# Tuning a minibinder against a MarR-type protein

The target is a MarR-type helix-turn-helix protein from Chloroflexota, a member of a family known for binding DNA. The binding site is a mostly helical, arginine-rich surface, and the binder is an 85-residue miniprotein.

Target sequence: MQNNGRKLYFSLKSIFLHIDNQEKSLLAQYDLNIPRFYILMHVHEQPGVNYNELSDLMLCTRGNTTRVVRSMQKEGLLTRKVNNDDRRCYHLYLTDKGERIFTEVYIAYKQQIDRLLARFSEDELTSYTDICEHIEEVLTPIG

Starting binder: MTREDDLQDFIGIAIDIILPDDDDYYNLDPESEEFDEETGTLYMTVNGTPYVYSNGKLTDLVKGTVYELDEEDYEDLRDFVEELQ

Co-folded model of the target and the binder:
Amino acid sequence: MQNNGRKLYFSLKSIFLHIDNQEKSLLAQYDLNIPRFYILMHVHEQPGVNYNELSDLMLCTRGNTTRVVRSMQKEGLLTRKVNNDDRRCYHLYLTDKGERIFTEVYIAYKQQIDRLLARFSEDELTSYTDICEHIEEVLTPIG
Amino acid sequence: MTREDDLQDFIGIAIDIILPDDDDYYNLDPESEEFDEETGTLYMTVNGTPYVYSNGKLTDLVKGTVYELDEEDYEDLRDFVEELQ
């Protein structure tokens, strides 16, 4: 019988969808969507990241990364730079505009997380974090 | 840069041209794609619609729409064709 396993599976999907919907609602106030926000975050944290590295962080294809990065570059949120040795091996950096937007959104993003988690005790937060880390480890493919 | 990287970049640029405002999703991959090395032609199907890129023209094969390419896009797609041939 896998009844508890199915309950866990659907609970995880529901939790993700609740968080995802809240992120979409917040990010829309800043004219951002989820892919653009996480690209801003990853490039902020790893200046000079290349397309393959960013695609791995985003868990998407390189084609999708290229599509979204092009859109963001056209809006002046990030720039790409080449090394002279590799004409199309681009390294990605946020512009001043990209950094300002990310910093402002990230403050609101953290505040939203804090409001949601304020309803949990410190003991609950510790316990749930341990459980989630174990679940992530089990669900990550064995390399 | 690998050949698959070049093909993926080509596809990403082409999709951004045909669907420039559709960035709500992480994955907007074509249902199928094929690059013909002899002619330098990319065929792809996106959301059930077939498109072709050939000789500097990106075309919706159902509606017959020929998408306008700015100078940067034209140069990028031309360079990808050269790399993929």

The target presents Arg62, Arg67, Arg70 and Lys74 on helices, Arg80 on a strand, and Arg87 and Arg88 on a loop. The binder meets them with two helices and a loop. All structures and outcomes here come from computer prediction, not laboratory measurement. Each step makes substitutions in the working design, the best binder so far, and is judged against it.

## 1. F80V

With F80V introduced, the binder's predicted affinity rises. In the binder's second helix, Phe80 rests against target Arg88, which valine only grazes. Binder Asp9 gains a salt bridge to that arginine, and binder Asp79 to target Arg87. Removing the ring may give these charges room to pair, though the contacts do not prove it. Val80 enters the working design.

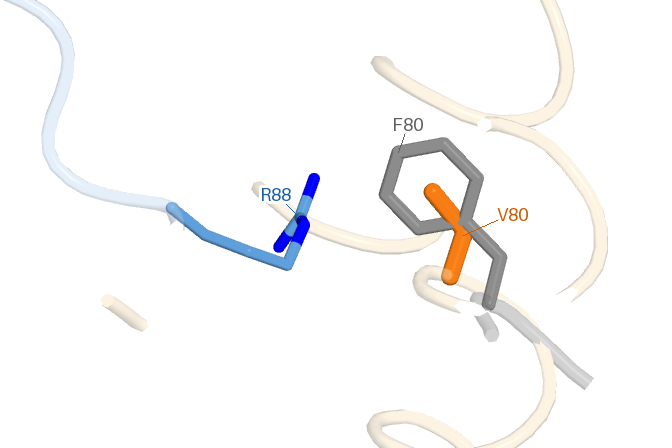
F80V beside target Arg88, with the old side chain gray, the new one orange and target residues blue. The close-ups each come from a single predicted structure, whose polar contacts are dashed; the text follows the consensus of the predictions, so the two can differ.

## 2. D23Q

The model says D23Q leaves binding about the same. Asp23, in a binder loop, forms a salt bridge with target Arg36 and hydrogen bonds with Asn33 and Ser71. Glutamine keeps no lasting contact, so these bonds seem dispensable. Asp23 stays.

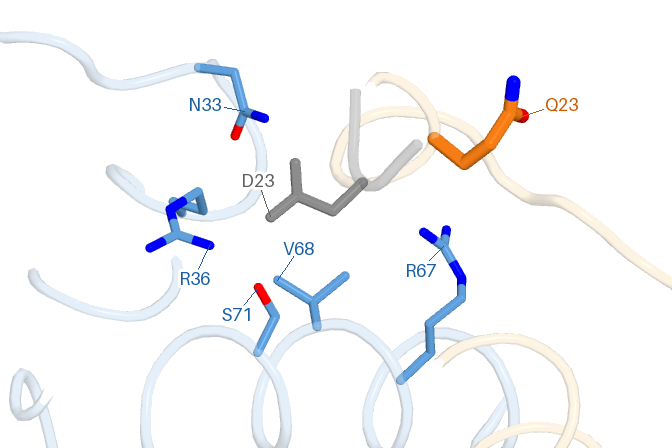
D23Q near target Asn33, Arg36 and Ser71.

## 3. D5K+D29E

Given D5K+D29E, the binder is predicted to bind worse. Its first-helix Asp5 hydrogen-bonds to target Asn52 and lies against Arg62, while its loop Asp29 hydrogen-bonds to target Thr61 and Asn64. Both replacements only brush the surface. Lysine near an arginine is a plausible liability, but the substitutions cannot be separated, and neither is kept.

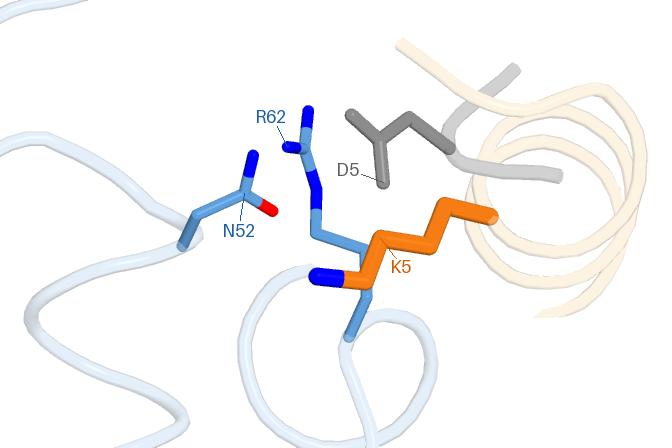
D5K beside target Asn52 and Arg62.

## 4. D29S+E82V

Against the working design, D29S+E82V ranks about equally for predicted binding. Serine gives up binder Asp29's hydrogen bonds to target Thr61 and Asn64, and valine ends binder Glu82's faint contact with target Arg87. Neither acid appears essential, but without a gain the pair is set aside.

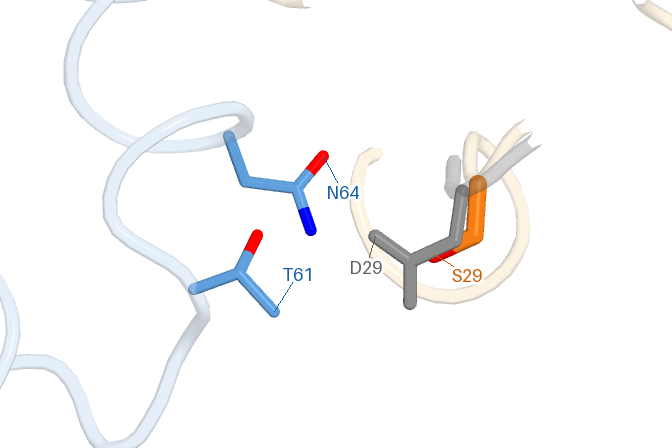
D29S beside target Thr61 and Asn64.

## 5. D16Y+L28Y

With D16Y+L28Y, predicted affinity falls sharply. Asp16, in the binder's first helix, had formed salt bridges with target Arg70 and Lys74, and the backbone of binder loop residue Leu28 had hydrogen-bonded to target Asn64. The variant cannot be placed reliably, so contacts cannot show which tyrosine is responsible. The pair is dropped.

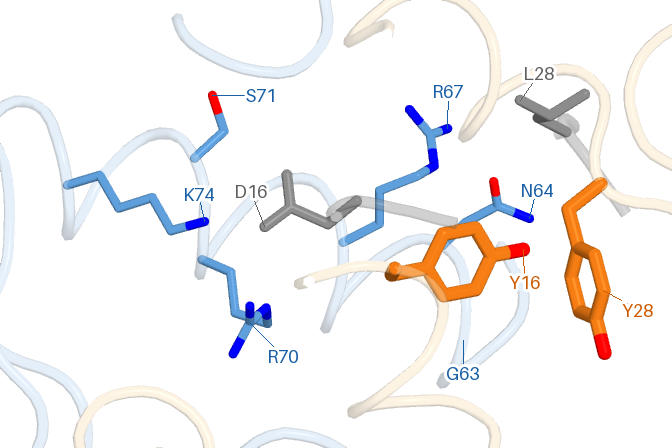
D16Y+L28Y laid onto the earlier design's pose, near target Asn64, Arg67, Arg70 and Lys74.

## 6. D6Q+D9Y

The model says D6Q+D9Y greatly weakens the interface. In the binder's first helix, Asp6 pairs with target Arg88, while Asp9 bridges Arg62 and Arg88 and hydrogen-bonds to Thr66. No dependable complex emerges. Removing acids from between these arginines is a likely cause, and the pair is discarded.

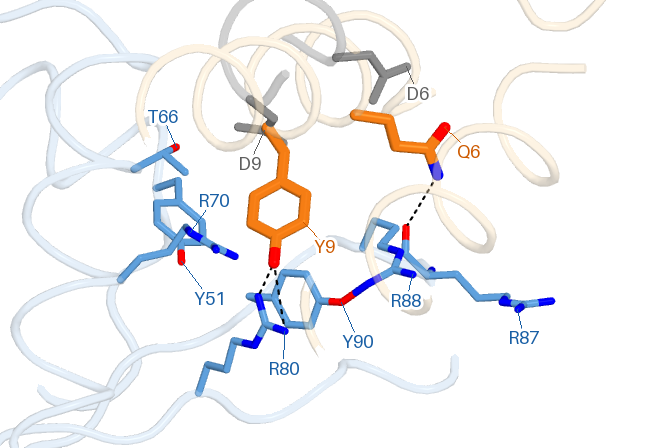
D6Q+D9Y with target Thr66, Arg70, Arg87 and Arg88 among the residues drawn.

## 7. D9K

Given D9K alone, the binder is expected to bind far worse. Its placement is again uncertain, but this time one position is responsible. Lysine presumably brings repulsion where aspartate had attracted target Arg62 and Arg88. Binder Asp9 stays.

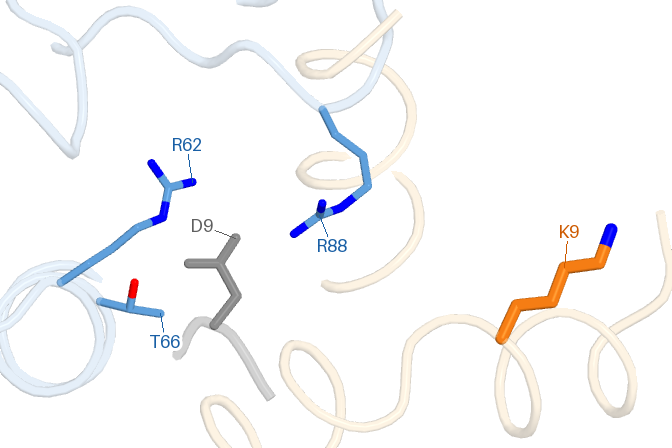
D9K laid onto the earlier design's pose, beside target Arg62, Thr66 and Arg88.

## 8. D5Y

D5Y ranks far below the working design for predicted binding. The tyrosine settles against target Tyr90, abandoning aspartate's contacts with Asn52 and Arg62. Binder Asp6 and Asp9 also lose their salt bridges to target Arg88. Together with step 3, this suggests that the small, acidic Asp5 helps seat the first helix, and it is retained.

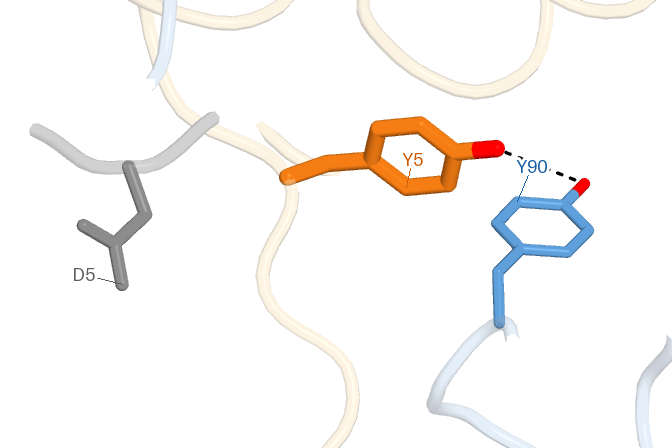
D5Y beside target Tyr90, with the old binder laid onto the new pose.

## 9. D23K+N27S

With D23K+N27S, predicted affinity holds roughly steady. Lysine loses binder Asp23's bonds and only skims target Asn33. Serine hydrogen-bonds to target Asn64, which binder Asn27 had scarcely reached, while neighboring loop bonds to target Asn64 and Thr61 disappear. This loop seems to tolerate even a charge reversal. The working design is unchanged.

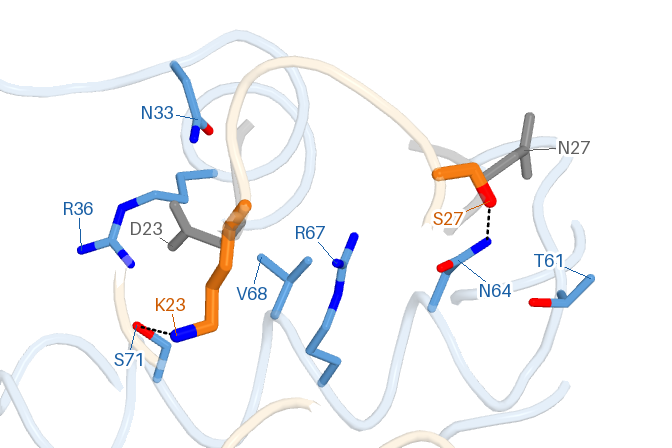
D23K+N27S near target Asn33, Arg36, Thr61 and Asn64.

## 10. D16E+D79S

The model says D16E+D79S severely weakens the interface. Glutamate keeps binder Asp16's charge but lengthens the side chain facing target Arg70 and Lys74. Serine removes the acid that binder Asp79 offers target Arg87. With no trustworthy structure, either could be at fault, and both are dropped.

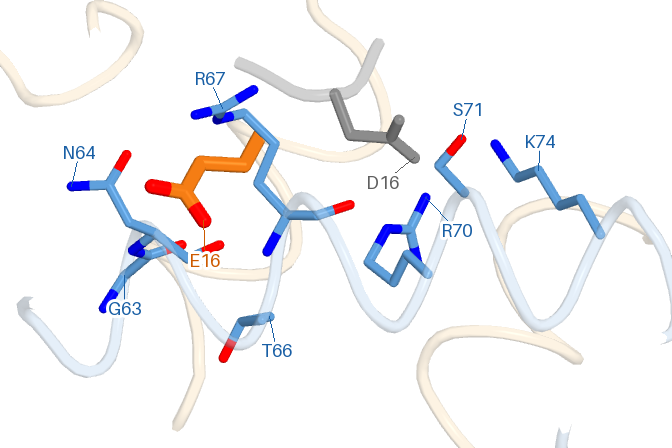
D16E laid onto the earlier design's pose, near target Arg67, Arg70 and Lys74.

## 11. D9Y+D76Q

Given D9Y+D76Q, the binder is predicted to bind much worse. Besides removing binder Asp9, this neutralizes Asp76, which bridges target Arg70 and Arg80 from the second helix. The model finds no convincing arrangement. Every replacement of Asp9 has accompanied a large loss, so this step says little about Asp76 itself. Neither substitution is kept.

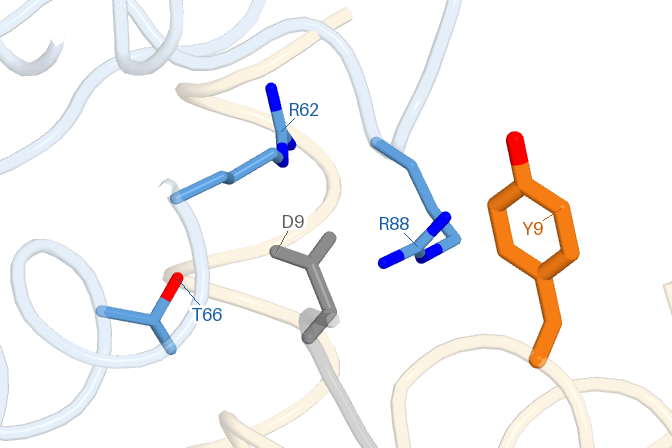
D9Y laid onto the earlier design's pose, beside target Arg62, Thr66 and Arg88.

## 12. D16Y+L28M

Against the working design, D16Y+L28M ranks higher for predicted binding. Binder Tyr16 trades aspartate's salt bridges for close contact with target Arg70, Ser71 and Lys74. Binder Met28 lies along target Arg67, in place of Leu28's backbone bond to Asn64. Binder Asp70 and Glu72 gain salt bridges to target Lys74 and Arg70, respectively, perhaps compensating for the lost acid.

This variant differs from step 5 only at position 28, so with Tyr16 present, methionine is strongly favored over tyrosine there. Its flexible chain may fit where a ring cannot. How the gain divides between Tyr16 and Met28 is unknown, and both join the working design.

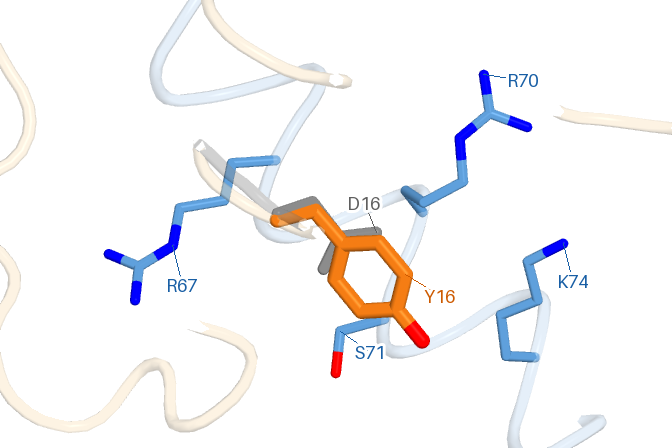
D16Y beside target Arg67, Arg70, Ser71 and Lys74.

## 13. Q8T+D73N

With Q8T+D73N, predicted affinity drops steeply. Binder Gln8, in the first helix, lies against target Arg62 and Gly63 and hydrogen-bonds to the Gly63 backbone; the shorter threonine hardly reaches them. In the second helix, Asn73 offers a hydrogen bond to target Arg70 where Asp73 had salt bridges to Arg70 and Lys74. Either loss could matter, and both substitutions are rejected.

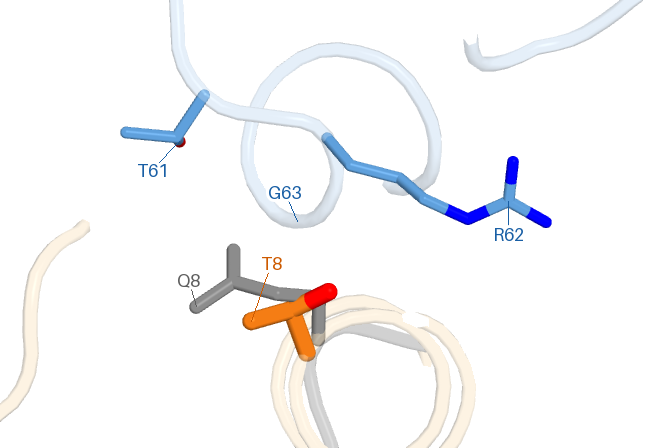
Q8T beside target Thr61, Arg62 and Gly63.

## 14. Q8N+M28F

The model says Q8N+M28F weakens the interface drastically, leaving the binder's position unresolved. Asparagine may be too short to reach target Gly63, and phenylalanine too rigid to replace methionine against target Arg67. Both readings fit earlier steps, but neither is isolated. Binder Gln8 and Met28 stay.

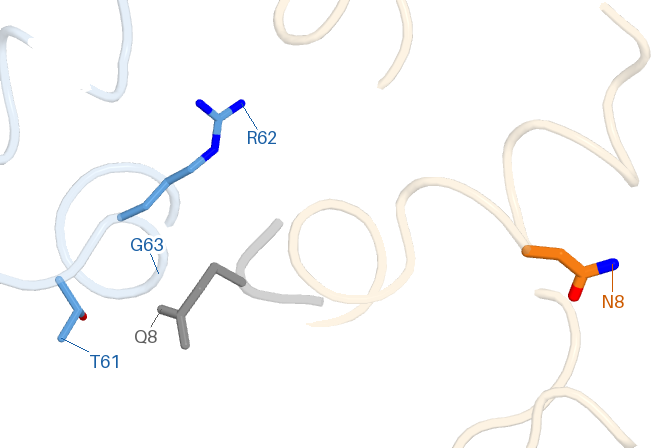
Q8N laid onto the earlier design's pose, near target Thr61, Arg62 and Gly63.

## 15. D76N

Given D76N, the binder is expected to bind far worse, and no reliable complex is predicted. Asparagine nearly matches aspartate in shape but lacks its charge, so the salt bridges to target Arg70 and Arg80 are probably what matters. Binder Asp76 stays.

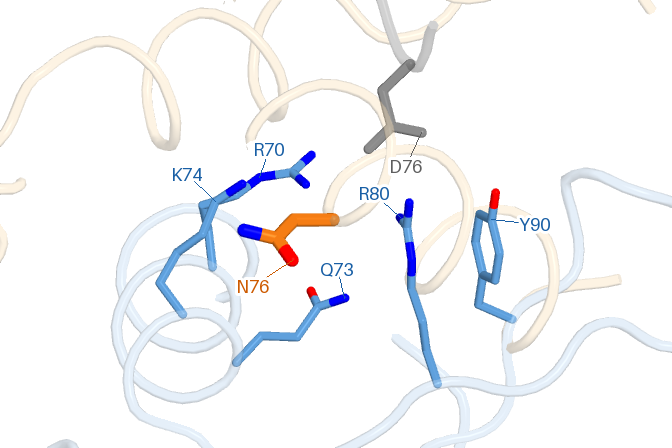
D76N laid onto the earlier design's pose, near target Arg70, Lys74 and Arg80.

## 16. E33Y+V80L

E33Y+V80L ranks level with the working design for predicted binding. Binder position 33, on a strand, makes no persistent target contact either way, and Leu80, like valine, only grazes target Arg88. The salt bridges gained in step 1 vanish without evident cost, so they may not explain that gain. The pair is not adopted.

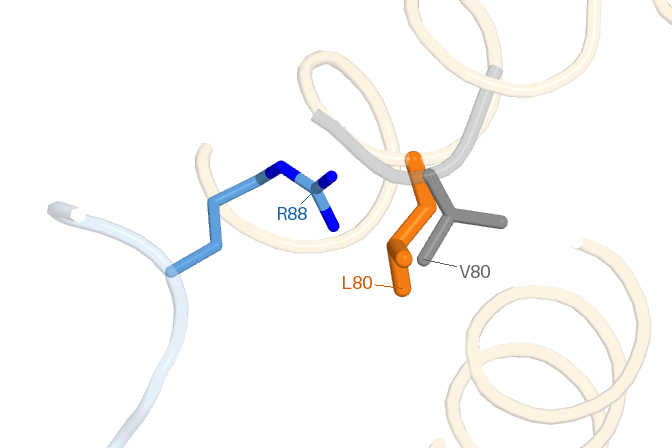
V80L beside target Arg88.

## The resulting design

The best design is that of step 12, carrying D16Y+L28M+F80V. It is predicted to bind far better than the starting binder, with a confidently modelled interface.

Final binder: MTREDDLQDFIGIAIYIILPDDDDYYNMDPESEEFDEETGTLYMTVNGTPYVYSNGKLTDLVKGTVYELDEEDYEDLRDVVEELQ

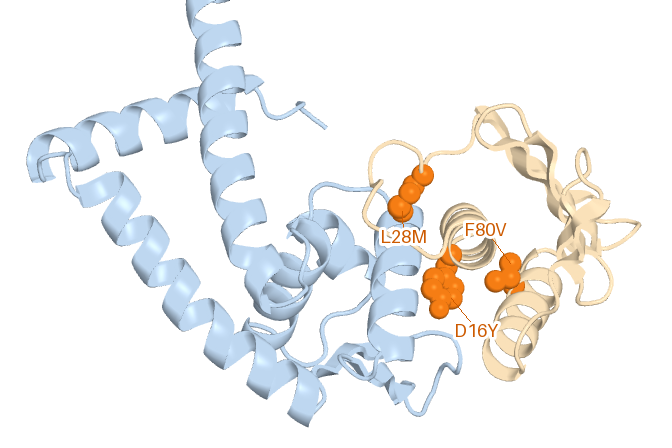
The final complex, with the target pale blue, the binder pale orange and the side chains that differ from the start as orange spheres.

## What this target wants

The predictions favor well-placed acids facing the target's arginines. Single substitutions most clearly support binder Asp5 by target Asn52 and Arg62, Asp9 between target Arg62 and Arg88, and Asp76 between target Arg70 and Arg80. Binder Asp6, Gln8, Asp73 and Asp79 also seem worth keeping, though they were changed only in pairs.

Uncharged contacts have a place too. The model favors binder Tyr16 against target Arg70 and Lys74, combined with Met28 along target Arg67, and a smaller aliphatic residue over phenylalanine at binder position 80. Binder positions 23, 27, 29, 33 and 82 look more forgiving.

The predictions argue against lysine or tyrosine at binder positions 5 and 9 and against neutralizing Asp76. More tentatively, they discourage shortening Gln8 or placing an aromatic ring at position 28.